Client: My target is a bacterial TonB C-terminal domain-containing protein: MREHFTYIRDRIMNNISYPQTARKMGWSGKVTISFVICENGDAEDIKIIQSSGFGILDRSAVETVKKVLPFPEPPLRAEIVIPVVYRLN

My starting minibinder, of 77 residues, is: NNDPAMSLPSMIKKAERFERRAKKLTTIAELDFAFEVYENQKEVFRDKTSDEKKKKEADELFEKAKKAYEKRKKELQ

In silico complex, binder last:
Amino acid sequence: MREHFTYIRDRIMNNISYPQTARKMGWSGKVTISFVICENGDAEDIKIIQSSGFGILDRSAVETVKKVLPFPEPPLRAEIVIPVVYRLN
Amino acid sequence: NNDPAMSLPSMIKKAERFERRAKKLTTIAELDFAFEVYENQKEVFRDKTSDEKKKKEADELFEKAKKAYEKRKKELQ
Repeated sequence: MREHFTYIRDRIMNNISYPQTARKMGWSGKVTISFVICENGDAEDIKIIQSSGFGILDRSAVETVKKVLPFPEPPLRAEIVIPVVYRLN
Repeated sequence: NNDPAMSLPSMIKKAERFERRAKKLTTIAELDFAFEVYENQKEVFRDKTSDEKKKKEADELFEKAKKAYEKRKKELQ
């Protein structure tokens, strides 16, 4: 059964795209982002709490959060922390 | 480890915040969401720290918070 948190994480993860320049350069890593989900489904205070080491990957993760707004309205305001992994296969 | 938001003091604060919220939340949907958010924050901390003592302390904080969650959920049923 899906919960509000799982939906938020899945929506972000399903909309991540690997920046083409980073793919061509072989850059990979994990960026951990945080944001506050608001009662109206908006996100505030989007920030990187652990960088991947590559600004283009970090920016891609932040832009993905913005792209999928608004989320379905959560039961309450909360700080969401999401690790986003960029891995080459 | 080096990130204040993912430090042991931050984890103590987040556990205490959850426990305070659990006493005030009036619906299971709110309580479950708040607990899932906290649980995820603890798992992220655990994945980032290599210090086994800090991991154990975070697990102890989580178990206390989980008891508060379960107690409140029973009250709301």

How does it sit?

Consultant: All structures and binding effects here are inferred by computation, not observed. The binder's second helix runs along the target, setting F33 among target H4, F5, I8, P74, P75, L76 and A78. Binder N40, Q41 and, from the first helix, R21 hydrogen-bond to the backbone of target V81, E79 and R77 respectively. Binder K14 pairs with target E79. Each round's replacements go into the best design so far and are judged against it.

Client: Weaker or stronger: the binder with E30Y, V44A and K48A?

Consultant: Much weaker, by prediction. Y30 keeps the glutamate's contacts with target P75 and L76, but A44 no longer reaches target P83, and A48 gives up hydrogen bonds to target T32 and Q50. Shortening both side chains probably loosens that end of the helix.

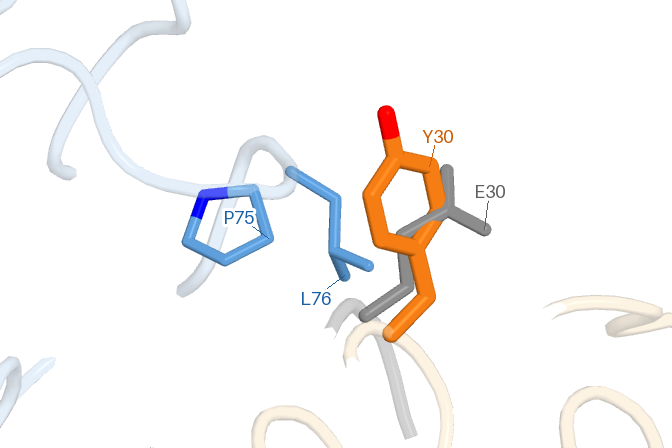
E30Y beside target P75 and L76, with the old side chain gray, the new orange and target residues blue. Only one of the repeated predictions is pictured each time, with dashes for its possible hydrogen bonds; a bond that most other predictions lack is treated as absent in the text.

Client: So if I introduce E30G, F33W and V44K, does binding go down?

Consultant: Yes, predicted binding drops sharply, and no reliable pose emerges. Tryptophan may crowd F33's site, while lysine brings charge against nonpolar target V81 and P83.

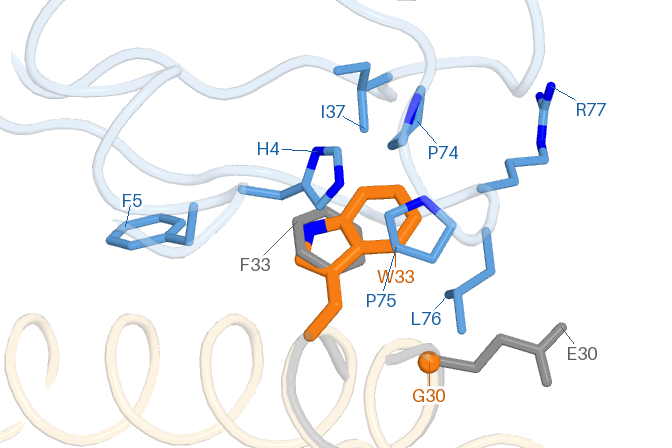
F33W and E30G overlaid on the earlier pose, near target H4, P75 and L76.

Client: Do K14R, A29V and Q41H compromise recognition of the target?

Consultant: No, predicted recognition improves. R14 retains the salt bridge to target E79. V29 rests against target P75, which alanine only grazed. H41 preserves the backbone hydrogen bond and adds packing against target E79 and V81. Fuller surface coverage may explain the gain, and all three carry forward.

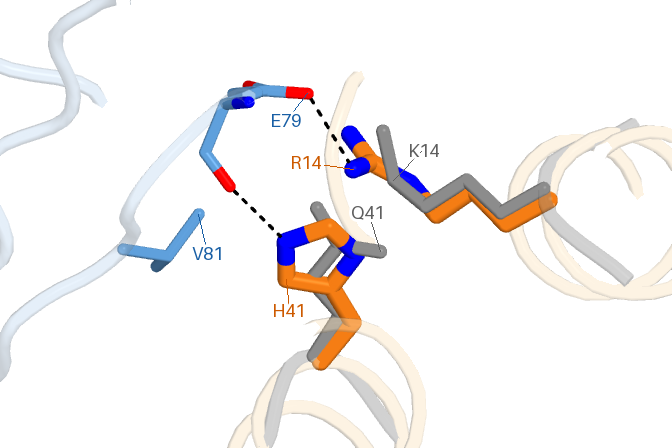
Q41H and K14R with target E79 and V81.

Client: Could you check whether R14Y, V37K and N40Y give the target a stronger partner?

Consultant: No, a far weaker one in the model, with no trustworthy placement. Tyrosine cannot replace R14's charge, and lysine seems ill suited to V37's nonpolar contact with target A78.

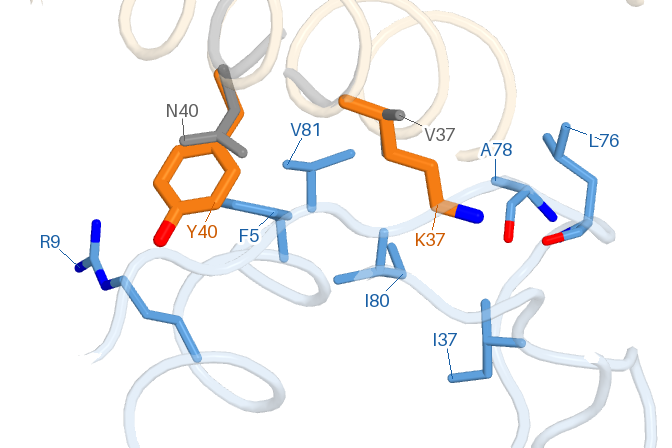
V37K and N40Y overlaid on the earlier pose, near target F5, A78 and V81.

Client: Say we engineer in D3I, R14Y and F33V. Gain, loss, or no real change?

Consultant: A large predicted loss, with the pose uncertain. The charge facing target E79 goes again, and valine is probably too small to fill the phenylalanine's space.

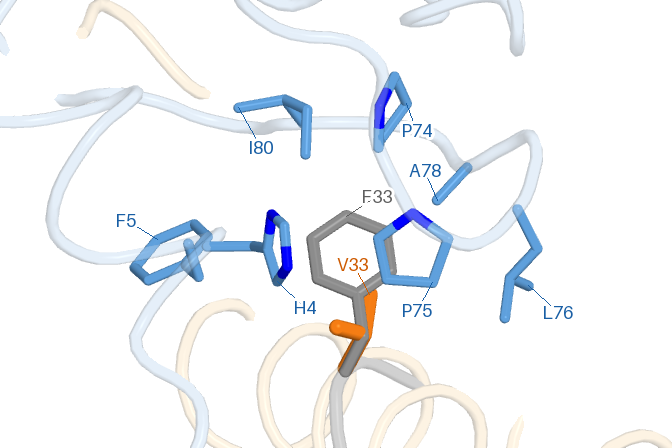
F33V overlaid on the earlier pose, near target H4, P74 and L76.

Client: Weaker or stronger with D3P, R21Y and V29I?

Consultant: Far weaker, as modelled. I29 still meets target P75, but P3 leaves target I49, and Y21 loses the arginine's hold on target L76 and the R77 backbone. That lost anchor is a plausible cause.

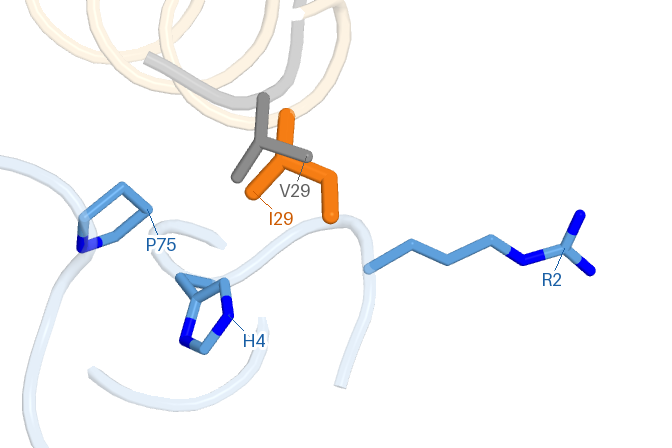
V29I with target R2, H4 and P75.

Client: If I introduce R21Q, L25I and V44L, does binding go down?

Consultant: Yes, it is predicted to fall steeply. I25 and L44 keep their predecessors' partners, but the shorter Q21 only brushes target L76 and misses the backbone bond, suggesting arginine's reach matters. Binder D47 also loses its salt bridge to target K30.

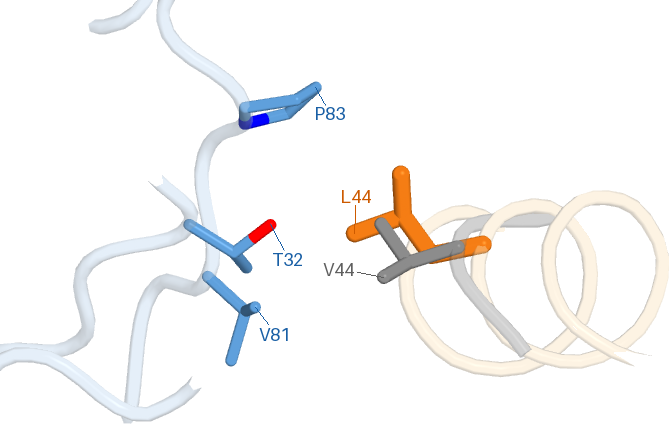
V44L with target T32, V81 and P83.

Client: Do D3G, R14K and E30D compromise recognition?

Consultant: Yes, severely, in the prediction. K14 still pairs with target E79, but G3 leaves target I49, and D30 keeps target L76 while losing P75. Aspartate may be too short to span both.

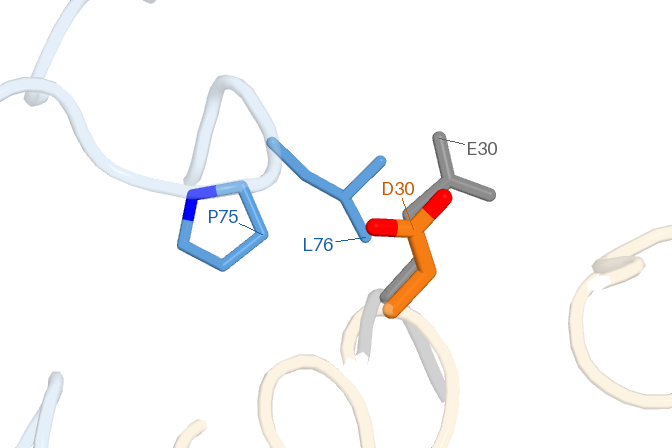
E30D with target P75 and L76.

Client: Would D3E, M6R and N40D make a stronger partner?

Consultant: No, a much weaker one is expected. D40 gains salt bridges to target R2 and R9 but loses the V81 backbone bond, while binder positions 3 and 6 both release target I49. The new charge pairs apparently cannot compensate.

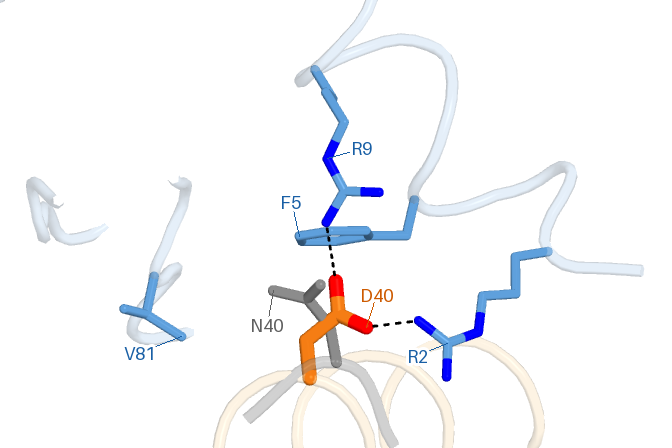
N40D with target R2, F5, R9 and V81.

Client: Say we try V29M, F33T and E36Q. Gain, loss, or no real change?

Consultant: A heavy computed loss, without a dependable pose. Small, polar threonine seems a poor substitute for a ring in F33's largely hydrophobic site.

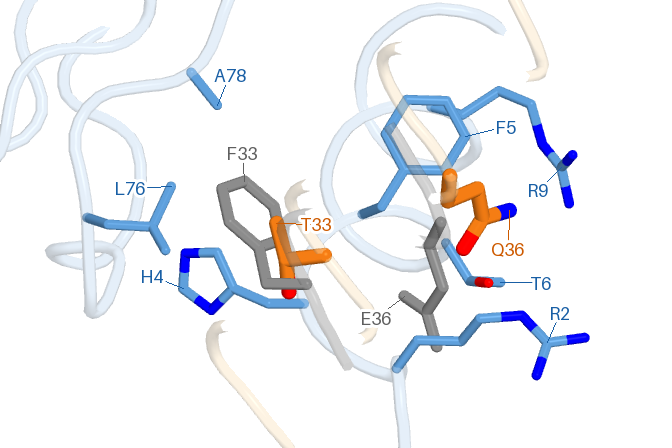
F33T and E36Q near target H4, F5 and L76.

Client: Weaker or stronger with R14H, E30K and F33M?

Consultant: Predicted to be much weaker. K30 keeps the glutamate's partners, but H14 hardly reaches target E79, and M33 loses target F5, I8 and A78. A flexible chain may fill this site less well than a ring.

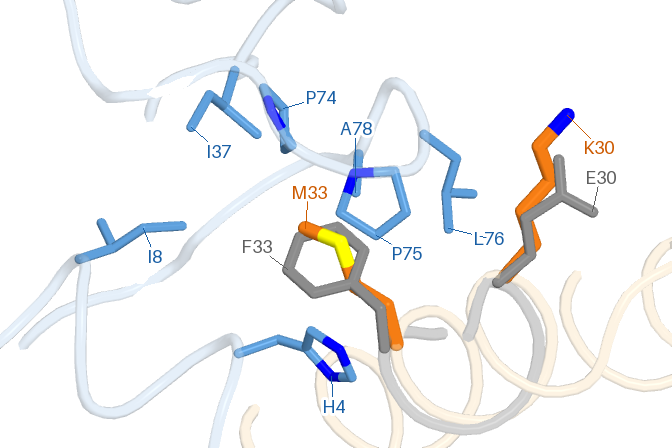
F33M and E30K with target H4, I8, P75 and L76.

Client: So with D3V, R14K and V29W, does binding go down?

Consultant: No, predicted binding holds about steady. V3 leaves target I49, K14 keeps the salt bridge, and W29 extends from target P75 onto H4 and P74. Either the extra packing offsets a loss or these changes matter little. None is kept.

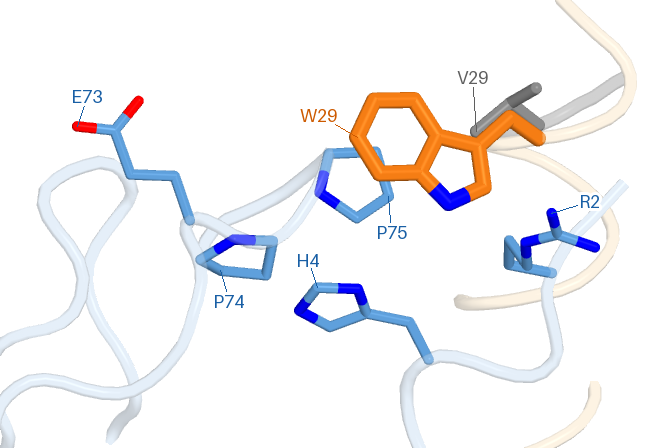
V29W with target H4, P74 and P75.

Client: Do E30K, D32P and E36K compromise recognition?

Consultant: Yes, the model shows recognition badly compromised and offers no convincing pose. Proline may disrupt the binder helix just before F33, and K36 could repel target R2.

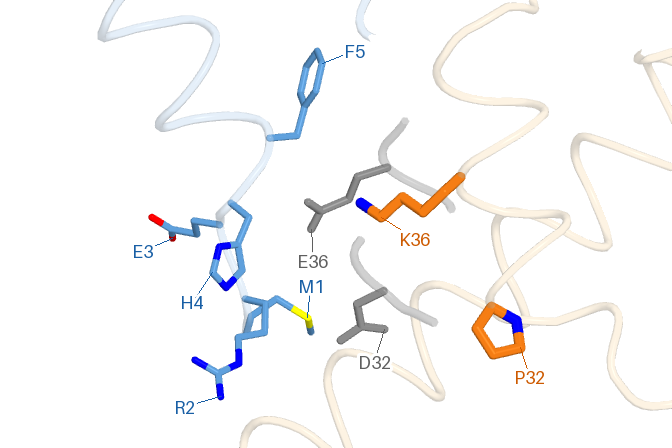
E36K and D32P overlaid on the earlier pose, near target M1, R2 and F5.

Client: Could you check whether V29F, F33W and N40V make a stronger partner?

Consultant: No, a far weaker one, by prediction. F29 adds target H4, and W33 reaches target I37 and I80 and bonds to the L76 backbone, though it loses F5. V40 forfeits the bond to target V81. The contacts, richer overall, don't readily explain the drop.

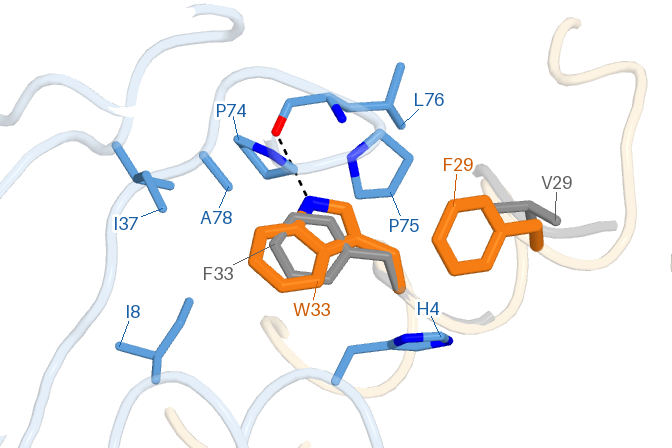
F33W and V29F with target H4, I37, P75 and L76.

Client: Say we build in E30K, N40S and D47S. Gain, loss, or no real change?

Consultant: No real change is predicted, so none carries forward. Binder K30 still lies against target P75 and L76. S40 keeps target F5 but loses the V81 backbone bond, and S47 drops the salt bridge to target K30. Neither polar link appears essential here.

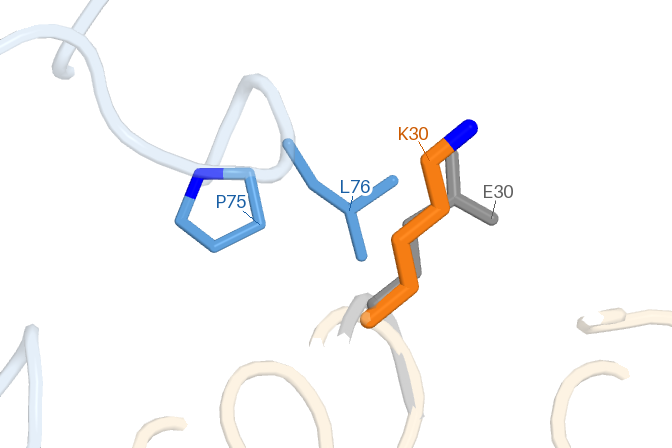
E30K with target P75 and L76.

Client: Weaker or stronger with E30D, E36N and N40T?

Consultant: Much weaker in the model, with no settled pose. Aspartate may again fall short of target P75, and all three new residues are relatively poor helix formers.

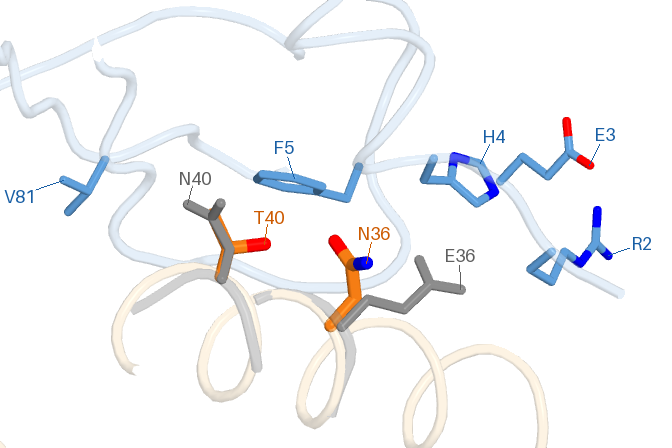
E36N and N40T overlaid on the earlier pose, near target H4, F5 and V81.

Client: If I introduce E30Q, D32T and E36G, does binding go down?

Consultant: No, predicted binding goes up. Q30 keeps its packing and adds a hydrogen bond to the target P75 backbone, which an amide can donate and a carboxylate cannot. T32 settles against target M1, previously just grazed, while G36 largely withdraws from target F5. Shedding three negative charges may also help, since position 36 started near target E3. Although binder F33 loses target A78 and binder D47 its salt bridge, all three replacements carry forward.

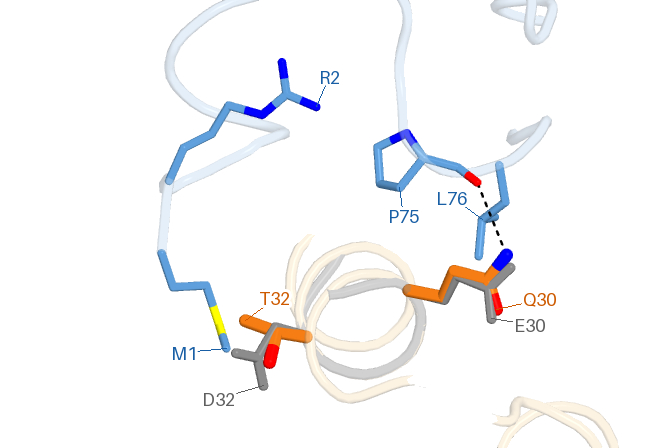
E30Q and D32T with target M1, P75 and L76.

Client: Do R14Y, R21I and F33Y compromise recognition?

Consultant: Yes, predicted recognition suffers greatly, and the pose is unresolved. Neither new residue at 14 or 21 can supply arginine's polar link, and Y33 may push a hydroxyl into nonpolar surroundings.

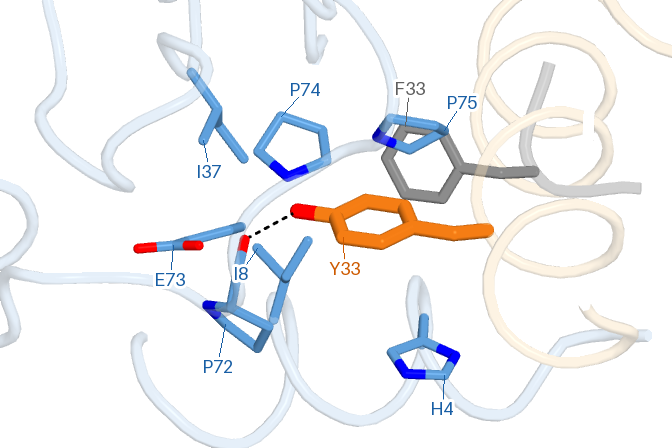
F33Y near target I8, I37 and P74.

Client: Would D3N, K13E and V29A give the target a stronger partner?

Consultant: No, a much weaker one is predicted. N3 gains a bond to the target I49 backbone, and binder position 13 makes no lasting contact either way. But A29 retreats from target P75, and binder Q30 loses its hydrogen bond there, suggesting that covering this proline matters.

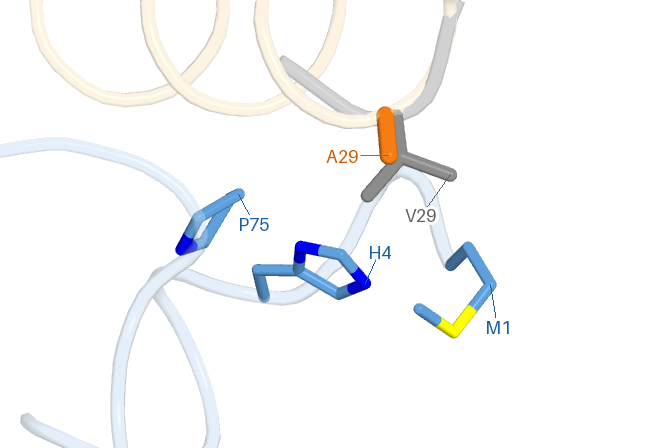
V29A with target M1, H4 and P75.

Client: Which design is best overall?

Consultant: The one carrying K14R, A29V, E30Q, D32T, E36G and Q41H, with a confidently modelled interface and far better predicted binding than the start: NNDPAMSLPSMIKRAERFERRAKKLTTIVQLTFAFGVYENHKEVFRDKTSDEKKKKEADELFEKAKKAYEKRKKELQ

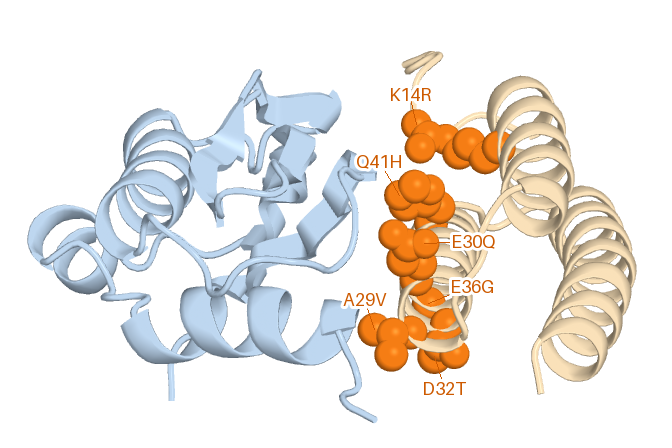
The final complex, target pale blue and binder pale orange, with changed side chains as orange spheres.

Client: What does this target want from a binder?

Consultant: The predictions favor close packing around target P74, P75 and L76, supported by hydrogen bonds to its backbone. On the binder, that means phenylalanine at 33, a nonpolar side chain larger than alanine at 29, and a long one at 30, with glutamine adding a bond. They also favor arginine at 21, arginine or lysine at 14 for target E79, and histidine at 41, with valines at 37 and 44 covering target A78, V81 and P83. M6 covers target I49, and the best design has small, uncharged residues at 32 and 36.

They argue against replacing F33 or R21, removing the positive charge at 14, shortening 30, putting lysine on the nonpolar contacts at 37 and 44, or placing proline inside the helix. Because replacements always come in groups, each single-position preference remains an inference.